The target was a response regulator from Notoacmeibacter.

Target sequence: MMTFLFKNILIVEDEMLIAMDAEESLESAGHGVVKVARTVSEALSILREQVVDAALLDFNLPDGTSIPIARWLEEHGVPYAIVTSQSPRHLFRENLPRSPIYQKPSDYAAIAQDLARAA

Starting minibinder: PPPMTEEQREKFFEALRDFQRAVEEKEESGEPLSPEEEEELRRLYERAKKELRKWHRANPDARIDWSEVRARLRRERAAQ

Predicted structure:
């Protein structure tokens, strides 16, 4: 049975081993990963220049939170999830975008599947 | 799936260590990558991903504790 697969996932994560784990998990599930970004500014640059059909965002990045990335994605109708080391309840009080929030460690392929179902 | 042997677990950690060390050394140098260095990083990255796939197949209900992995890698580097 075929499942919906994203072709151009953007991963935004500054810890390279975690980013590699995410990329491997997504690719093993049949998704395409277009880029890994390590900062907010890098992620926004990629979004302006390349087709992205889903995104997985760490919340805290070296140059700020991923909130500007999330707002861009919402404005352009691109599904995304936040994956964070913090408790999701703690982040709720920060007026976060309306998105799924997952706590690390996470199953990135399962998150992508959840996004595909909600889209 | 059969559990990983000690040899397989050691290959997993070795692949992760080799990739992480190469990334850290290039970040510390600040110099642009040569084409040869880019290809070597690509090989290390792909090898580590292959070992991650094997680990996940052997441990389908477990998730990697990256804080513990990073701590282990830091201890190994400090001992050198």

All structures and effects on binding described here were inferred by computation, and none was measured.

## Candidate 1: Arg70Lys

Arg70, in helix 3 of the binder, formed a salt bridge with target Glu15. The calculation favored Arg70Lys over the starting design, and the mutation was carried forward. Lys70 kept the salt bridge and also packed against Glu15, suggesting that the shorter cationic side chain fitted this acidic site more closely.

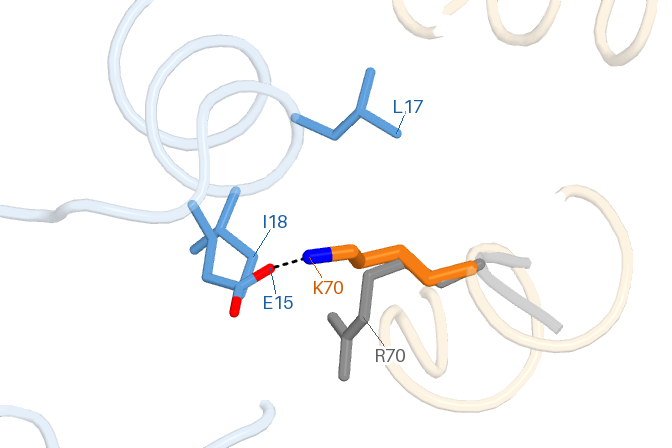
Arg70Lys, with the old side chain in gray, the new one in orange, and target Glu15, Leu17 and Ile18 in blue. The close-ups each come from a single predicted structure, whose polar contacts are dashed; the description keeps to bonds found in a majority of the models.

## Candidate 2: Tyr45Trp, Leu52Ile

Both mutations lay in binder helix 2. Tyr45 touched target Met20 and hydrogen-bonded to Glu23, while Leu52 rested against target Met20 and Asp21. The pair was favored, giving a new best design so far.

Trp45 retained the hydrogen bond and covered target Met16, Ala19, Met20 and Glu23, and Ile52 added target Glu24 to its contacts. Broader packing probably outweighed the loss of a salt bridge between binder Glu27 and target Arg38, although neither mutation was tested alone.

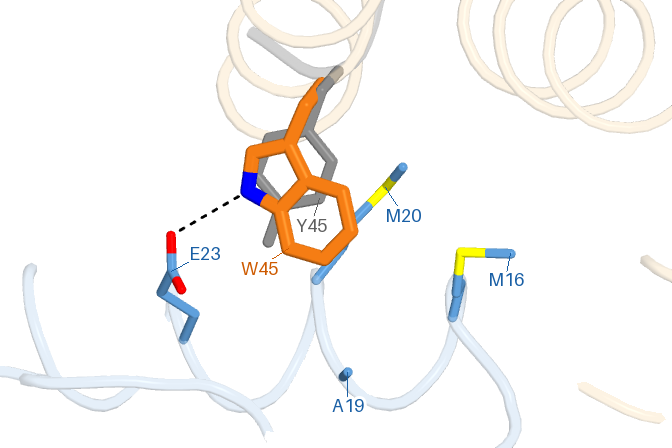
Tyr45Trp beside target Met16, Ala19, Met20 and Glu23.

## Candidate 3: Arg53Val, Trp66Phe, Lys70Arg

Binder Arg53, in helix 2, formed a salt bridge with target Glu24. In helix 3, Trp66 lay against target Leu17, Ile18 and Asp21, hydrogen-bonding to the aspartate, and Lys70 paired with target Glu15. The calculation strongly disfavored the combination.

Val53 and Phe66 preserved packing but lost the salt bridge and hydrogen bond, respectively, while Arg70 kept only its salt bridge. Binder Trp45 also lost its bond to target Glu23. Depriving several target carboxylates of partners was a likely cause.

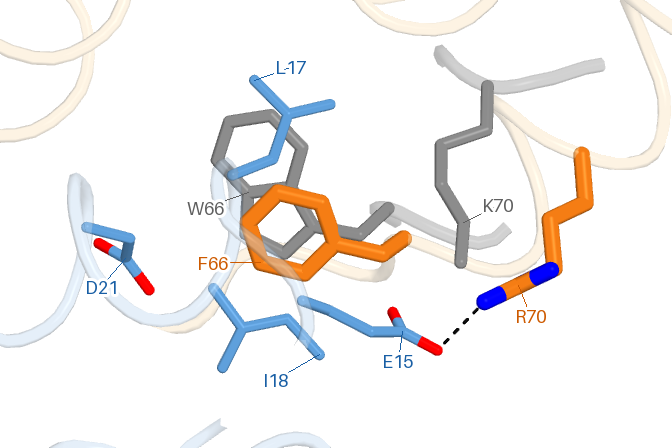
Trp66Phe and Lys70Arg with target Glu15, Leu17, Ile18 and Asp21.

## Candidate 4: Arg63Leu, Lys70Arg

Arg63, in a binder loop, contacted target Pro105 and Asp107, and binder Lys70 engaged target Glu15. The calculation showed no clear preference, so neither mutation was kept. Leu63 additionally reached target Ser106, whereas Arg70 kept the salt bridge without the packing. Since lysine had been preferred at position 70, a gain in the loop may have offset the reversion.

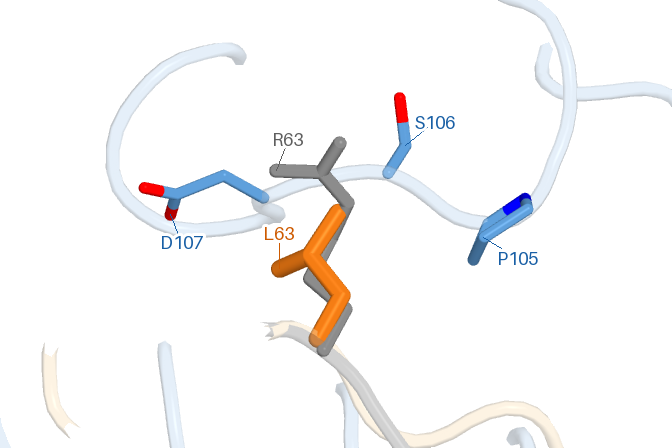
Arg63Leu beside target Pro105, Ser106 and Asp107.

## Candidate 5: Val23Phe, Trp66His

Val23, in binder helix 1, had no consistent target contact, while Trp66 touched target Leu17 and Ile18 and hydrogen-bonded to Asp21. This candidate was favored and became the best design so far.

Phe23 reached target Met16 and Arg38, and His66 preserved the tryptophan's contacts, including the hydrogen bond that phenylalanine could not make. Binder Leu16 met target Leu17, and binder Glu27 again paired with target Arg38. The gain plausibly came from adding an aromatic contact while keeping a polar partner for Asp21.

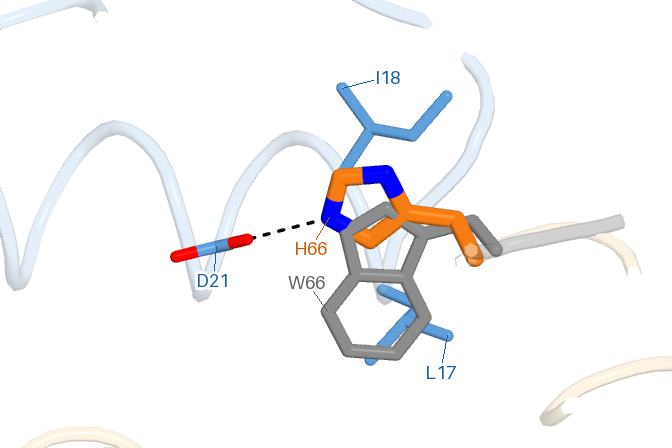
Trp66His with target Leu17, Ile18 and Asp21.

## Candidate 6: Arg21Gln, Arg42Ala, Glu68Ala

Binder Arg21, Arg42 and Glu68, in helices 1, 2 and 3 respectively, made no lasting contact with the target. Their replacement was neither favored nor disfavored and was not retained. The new residues also stayed out of the interface, consistent with the neutral result, although the hydrogen bond from binder Trp45 to target Glu23 disappeared.

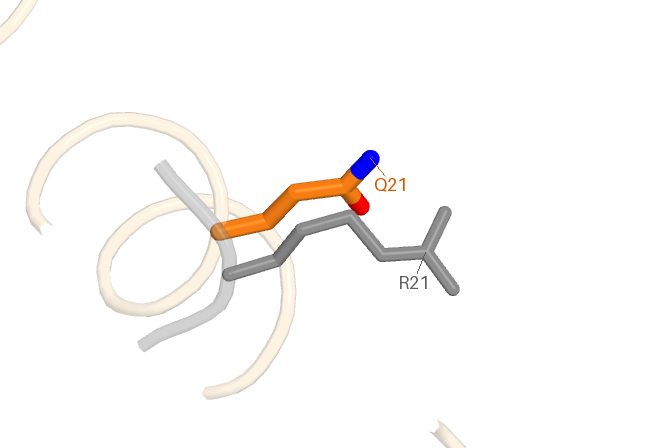
Arg21Gln, with no target residue near enough to be drawn.

## Candidate 7: Lys49Tyr, Arg63Lys

Lys49, in binder helix 2, lay across target Met20, Glu23 and Glu24 and formed salt bridges with target Glu23 and Glu27. Binder Arg63 touched target Ser106 and Asp107. These mutations were strongly disfavored.

The binder shifted on the target, with Tyr49 contacting target Met16, Ala19, Met20 and Val36 and hydrogen-bonding to Glu23. Lys63 disengaged, and helix 1 lost contacts. Removing a positive charge from between two glutamates may have released an anchor for the original placement.

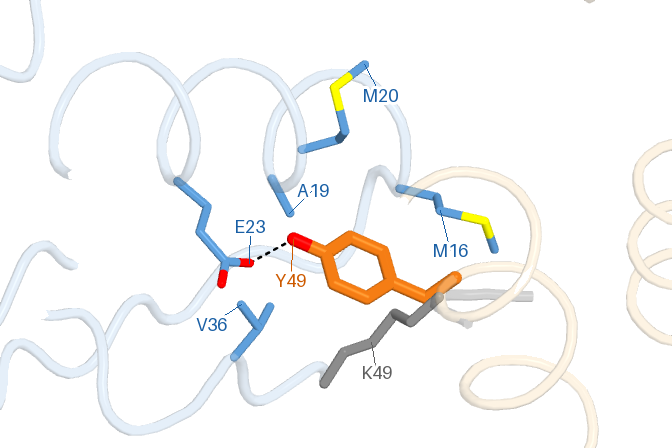
Lys49Tyr with target Met16, Ala19, Met20, Glu23 and Val36, the earlier binder superimposed on the new pose.

## Candidate 8: Glu46Gln, His56Phe

In binder helix 2, Glu46 sat near the similarly charged target Glu23, and His56 hydrogen-bonded to target Asp21. The calculation disfavored this pair by a wide margin. Gln46 had no stable contact, and Phe56 touched Asp21 without a hydrogen bond. Placing a nonpolar ring against the carboxylate probably cost more than any relief of charge repulsion provided.

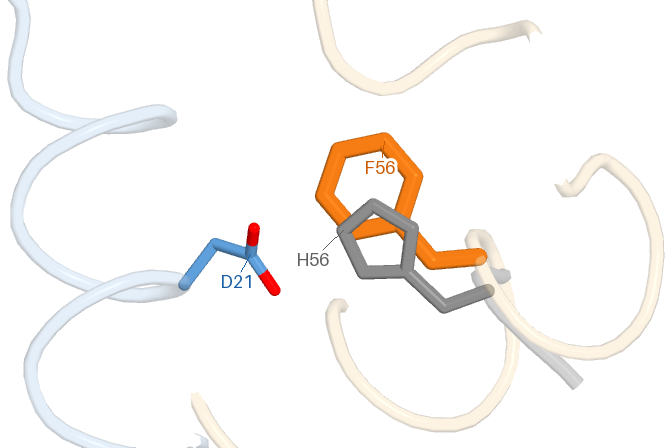
His56Phe beside target Asp21, the earlier binder superimposed on the new pose.

## Candidate 9: Lys49Arg, Ile52Phe

Binder Lys49 bridged target Glu23 and Glu27, and nearby Ile52 contacted target Met20, Asp21 and Glu24. Relative to the best design so far, the candidate was strongly disfavored.

Arg49 kept both salt bridges but no longer packed against Met20 or Glu24, while Phe52 touched the same residues as isoleucine. Binder Phe19, Phe23 and Glu27 each lost a contact, suggesting that extra bulk in helix 2 disturbed the seating of helix 1.

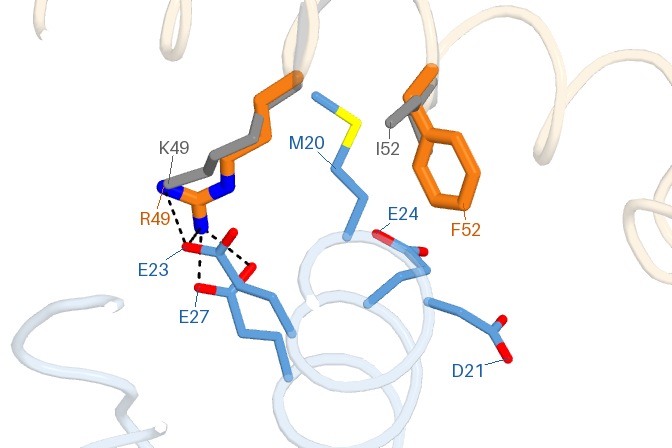
Lys49Arg and Ile52Phe with target Met20, Asp21, Glu23, Glu24 and Glu27, the earlier binder superimposed on the new pose.

## Candidate 10: Glu39Ala, Ala48Gly, Arg63Leu

In binder helix 2, Glu39 had no regular target partner and Ala48 touched target Met20. The loop residue Arg63 lay against target Ser106 and Asp107. The calculation favored this set, and all three mutations were carried forward.

Ala39 stayed out of contact, and Gly48 only grazed Met20. Leu63 spanned target Pro105, Ser106 and Asp107, and binder Gln20 gained contact with target Leu17. A better nonpolar fit against the proline would agree with candidate 4, but Arg63Leu was never isolated.

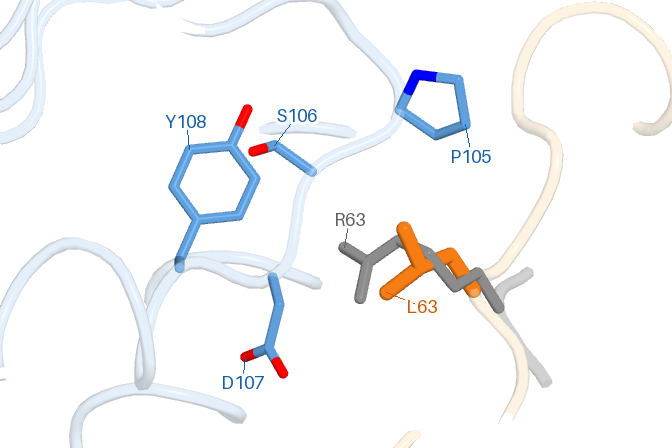
Arg63Leu with target Pro105, Ser106, Asp107 and Tyr108.

## Candidate 11: Ile64Gln

Ile64, in the binder loop, made only glancing contact with target Asp21 and Pro105. Ile64Gln was strongly disfavored. Gln64 packed against Asp21, and binder Gln20 lost target Leu17. These small changes did not explain so large an effect, though isoleucine may have helped hold the loop in shape.

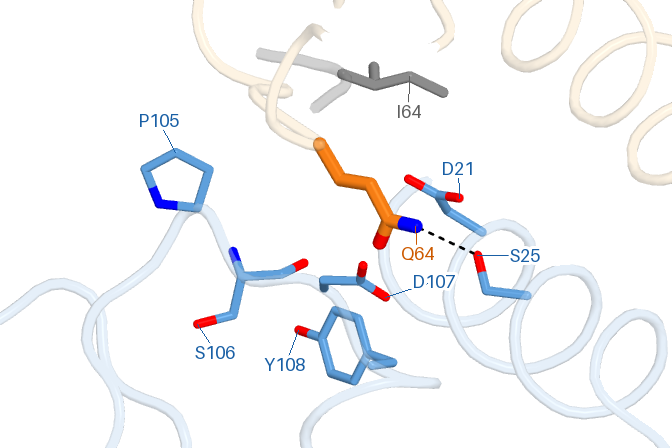
Ile64Gln with target Asp21, Ser25 and Pro105 through Tyr108.

## Candidate 12: Lys49Arg, Arg53His

Binder Lys49 formed salt bridges with target Glu23 and Glu27, and Arg53, a helical turn away, formed one with target Glu24. The double mutation was heavily disfavored by the calculation. Arg49 paired with Glu24 and Glu27, giving up the bridge to Glu23, while His53 offered Glu24 a hydrogen bond. Because histidine is mostly uncharged, this acidic patch was probably less well compensated.

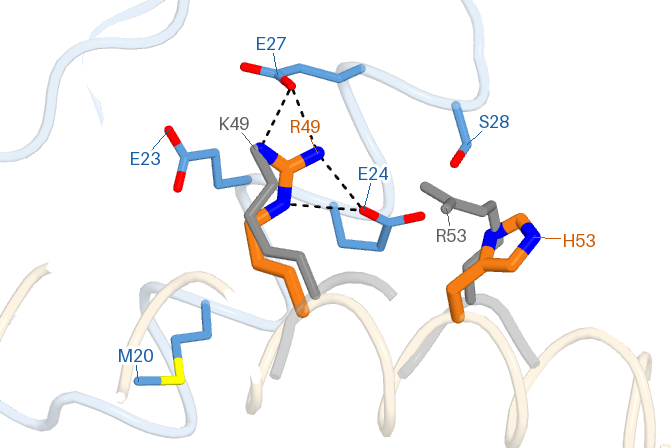
Lys49Arg and Arg53His with target Met20, Glu23, Glu24, Glu27 and Ser28.

## Candidate 13: Glu27Trp, Ile64Ser

Glu27, in binder helix 1, formed a salt bridge with target Arg38, and binder Ile64 brushed target Asp21 and Pro105. The calculation strongly disfavored their replacement. Trp27 rested against Arg38, while Ser64 touched Asp21 and hydrogen-bonded to the backbone of target Ser106. These contacts apparently did not make up for losing the charge pair, the loop isoleucine, or both.

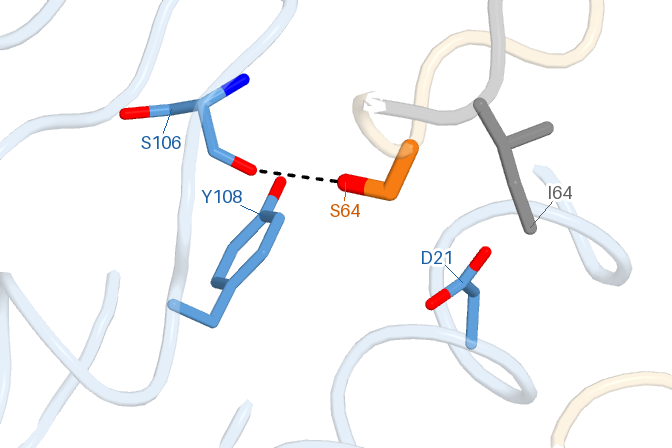
Ile64Ser beside target Asp21, Ser106 and Tyr108.

## Candidate 14: Leu16Tyr

Leu16, in binder helix 1, packed against target Leu17. The single mutation to tyrosine was disfavored by a large margin. Tyr16 kept that contact and added target Met20, so the contacts alone did not account for the result. A larger ring bearing a hydroxyl may have suited this nonpolar site poorly.

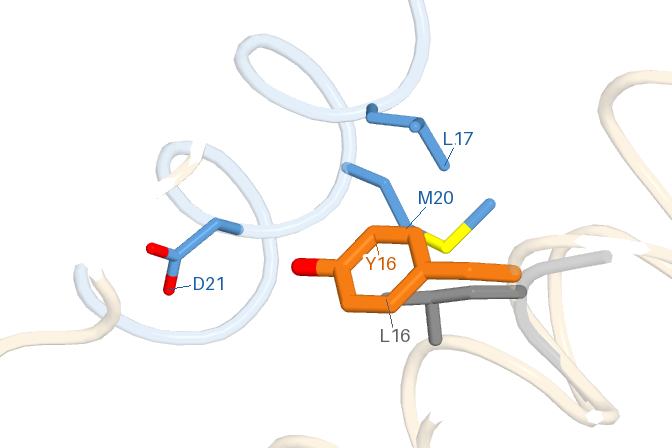
Leu16Tyr with target Leu17, Met20 and Asp21.

## Candidate 15: Lys49Tyr, Ile64Thr

Binder Lys49 paired with target Glu23 and Glu27, and binder Ile64 lightly touched target Asp21 and Pro105. This combination was strongly disfavored. The binder could not be placed reliably on the target, so no new contacts could be assigned. The outcome was consistent with earlier losses involving either position.

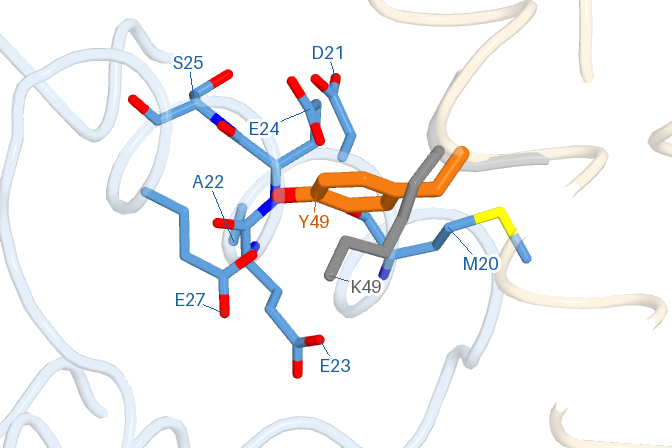
Lys49Tyr with target Met20 through Ser25 and Glu27, the variant superimposed on the earlier design's pose.

## Candidate 16: Gln20Leu, Ala22Leu, Ser34Thr

Gln20, in binder helix 1, contacted target Leu17, whereas binder Ala22 in the same helix and Ser34 in a loop had no persistent target contacts. The calculation was essentially indifferent, and the best design so far was unchanged. Leu20 maintained the contact, and Leu22 and Thr34 added none, suggesting that these positions tolerated change.

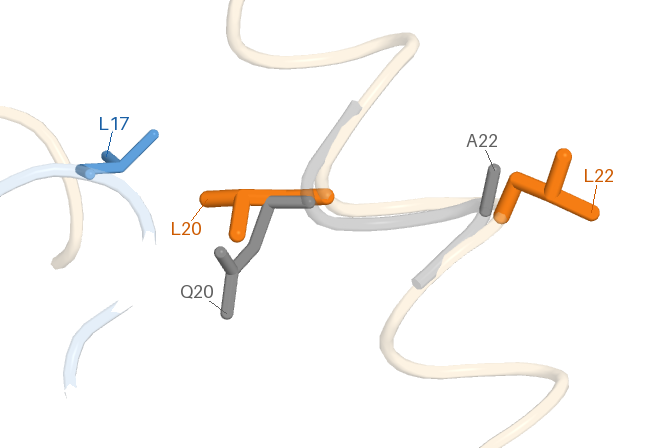
Gln20Leu and Ala22Leu with target Leu17.

## Candidate 17: Leu16Phe, Phe19Tyr

In binder helix 1, Leu16 touched target Leu17, and Phe19 lay against target Met16 and Met20. The pair was heavily disfavored. Phe16 reached all three target residues and Tyr19 kept both methionine contacts, but binder Gln20 lost target Leu17 and binder Phe23 lost target Met16. As in candidate 14, a ring at position 16 may have crowded the site, although the new hydroxyl at 19 could also have contributed.

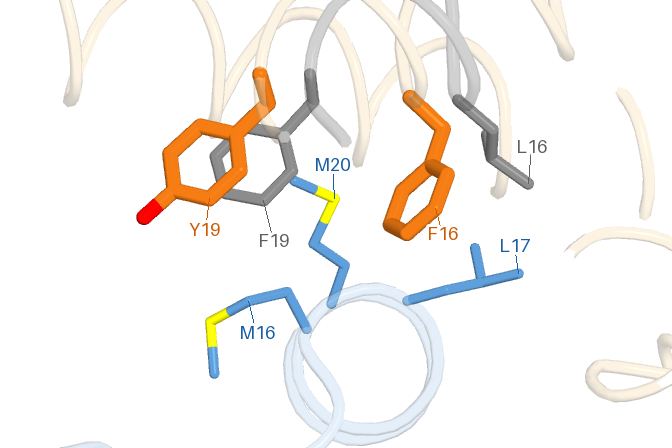
Leu16Phe and Phe19Tyr with target Met16, Leu17 and Met20.

## Candidate 18: Phe23Ile, Arg53Lys, Ile64Glu

Binder Phe23 contacted target Met16 and Arg38, binder Arg53 paired with target Glu24, and binder Ile64 skimmed target Asp21 and Pro105. The calculation strongly disfavored this candidate.

The binder moved, rearranging the contacts of helix 1. Ile23 scarcely reached the target, Lys53 touched Glu24 without a salt bridge, and Glu64 had no stable contact. Any of these changes could have been responsible, including the added negative charge near an acidic surface.

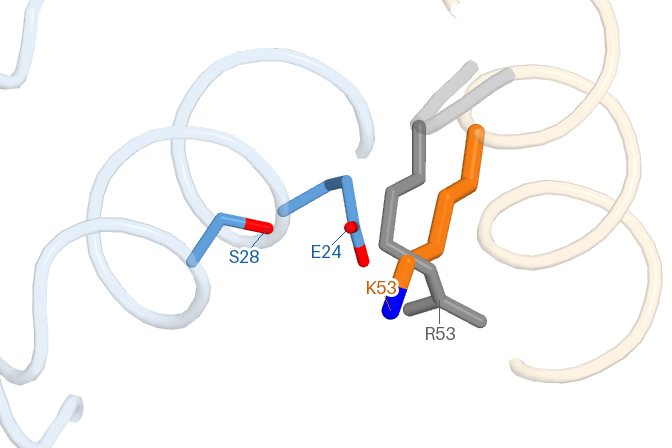
Arg53Lys beside target Glu24 and Ser28.

## Final design and target preferences

Candidate 10 was the best overall and was strongly favored over the start, with a confidently predicted interface. It carried Val23Phe, Glu39Ala, Tyr45Trp, Ala48Gly, Leu52Ile, Arg63Leu, Trp66His and Arg70Lys.

Final sequence: PPPMTEEQREKFFEALRDFQRAFEEKEESGEPLSPEEEAELRRLWERGKKEIRKWHRANPDALIDHSEVKARLRRERAAQ

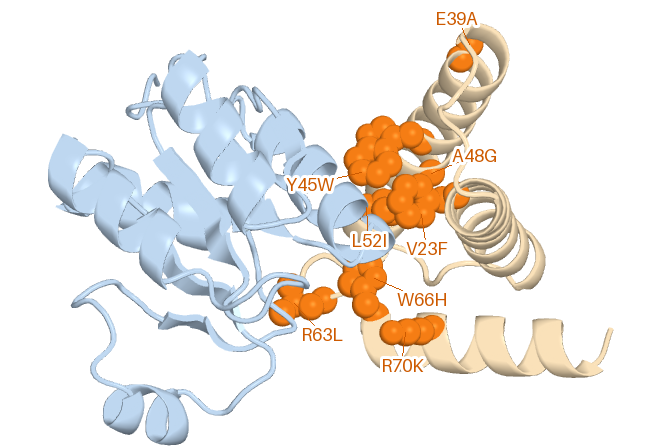
The final complex, with the target in pale blue, the binder in pale orange and side chains that differ from the start as orange spheres.

The predictions favored a binder that covered the nonpolar face of the target helix, around Met16, Leu17 and Met20. The binder did so with aliphatic Leu16 and Ile52 and aromatic Phe19, Phe23 and Trp45. Nonpolar residues were also preferred in its loop, with Leu63 against target Pro105 through Asp107 and Ile64 alongside.

The surrounding target carboxylates were best matched by cations or hydrogen-bond donors: binder Lys70 for target Glu15, binder His56 and His66 for target Asp21, binder Lys49 for target Glu23 and Glu27, and binder Arg53 for target Glu24. Binder Glu27 supplied the opposite charge for target Arg38.

The clearest mutations to avoid were Leu16Tyr and Ile64Gln, each disfavored alone and echoed by similar mutations in combination. On the less direct evidence of combined mutations, the predictions also argued against replacing binder Lys49 or Arg53, enlarging position 52, or putting phenylalanine at 56 or 66. Added packing was favored only where the target's acidic residues kept their polar partners.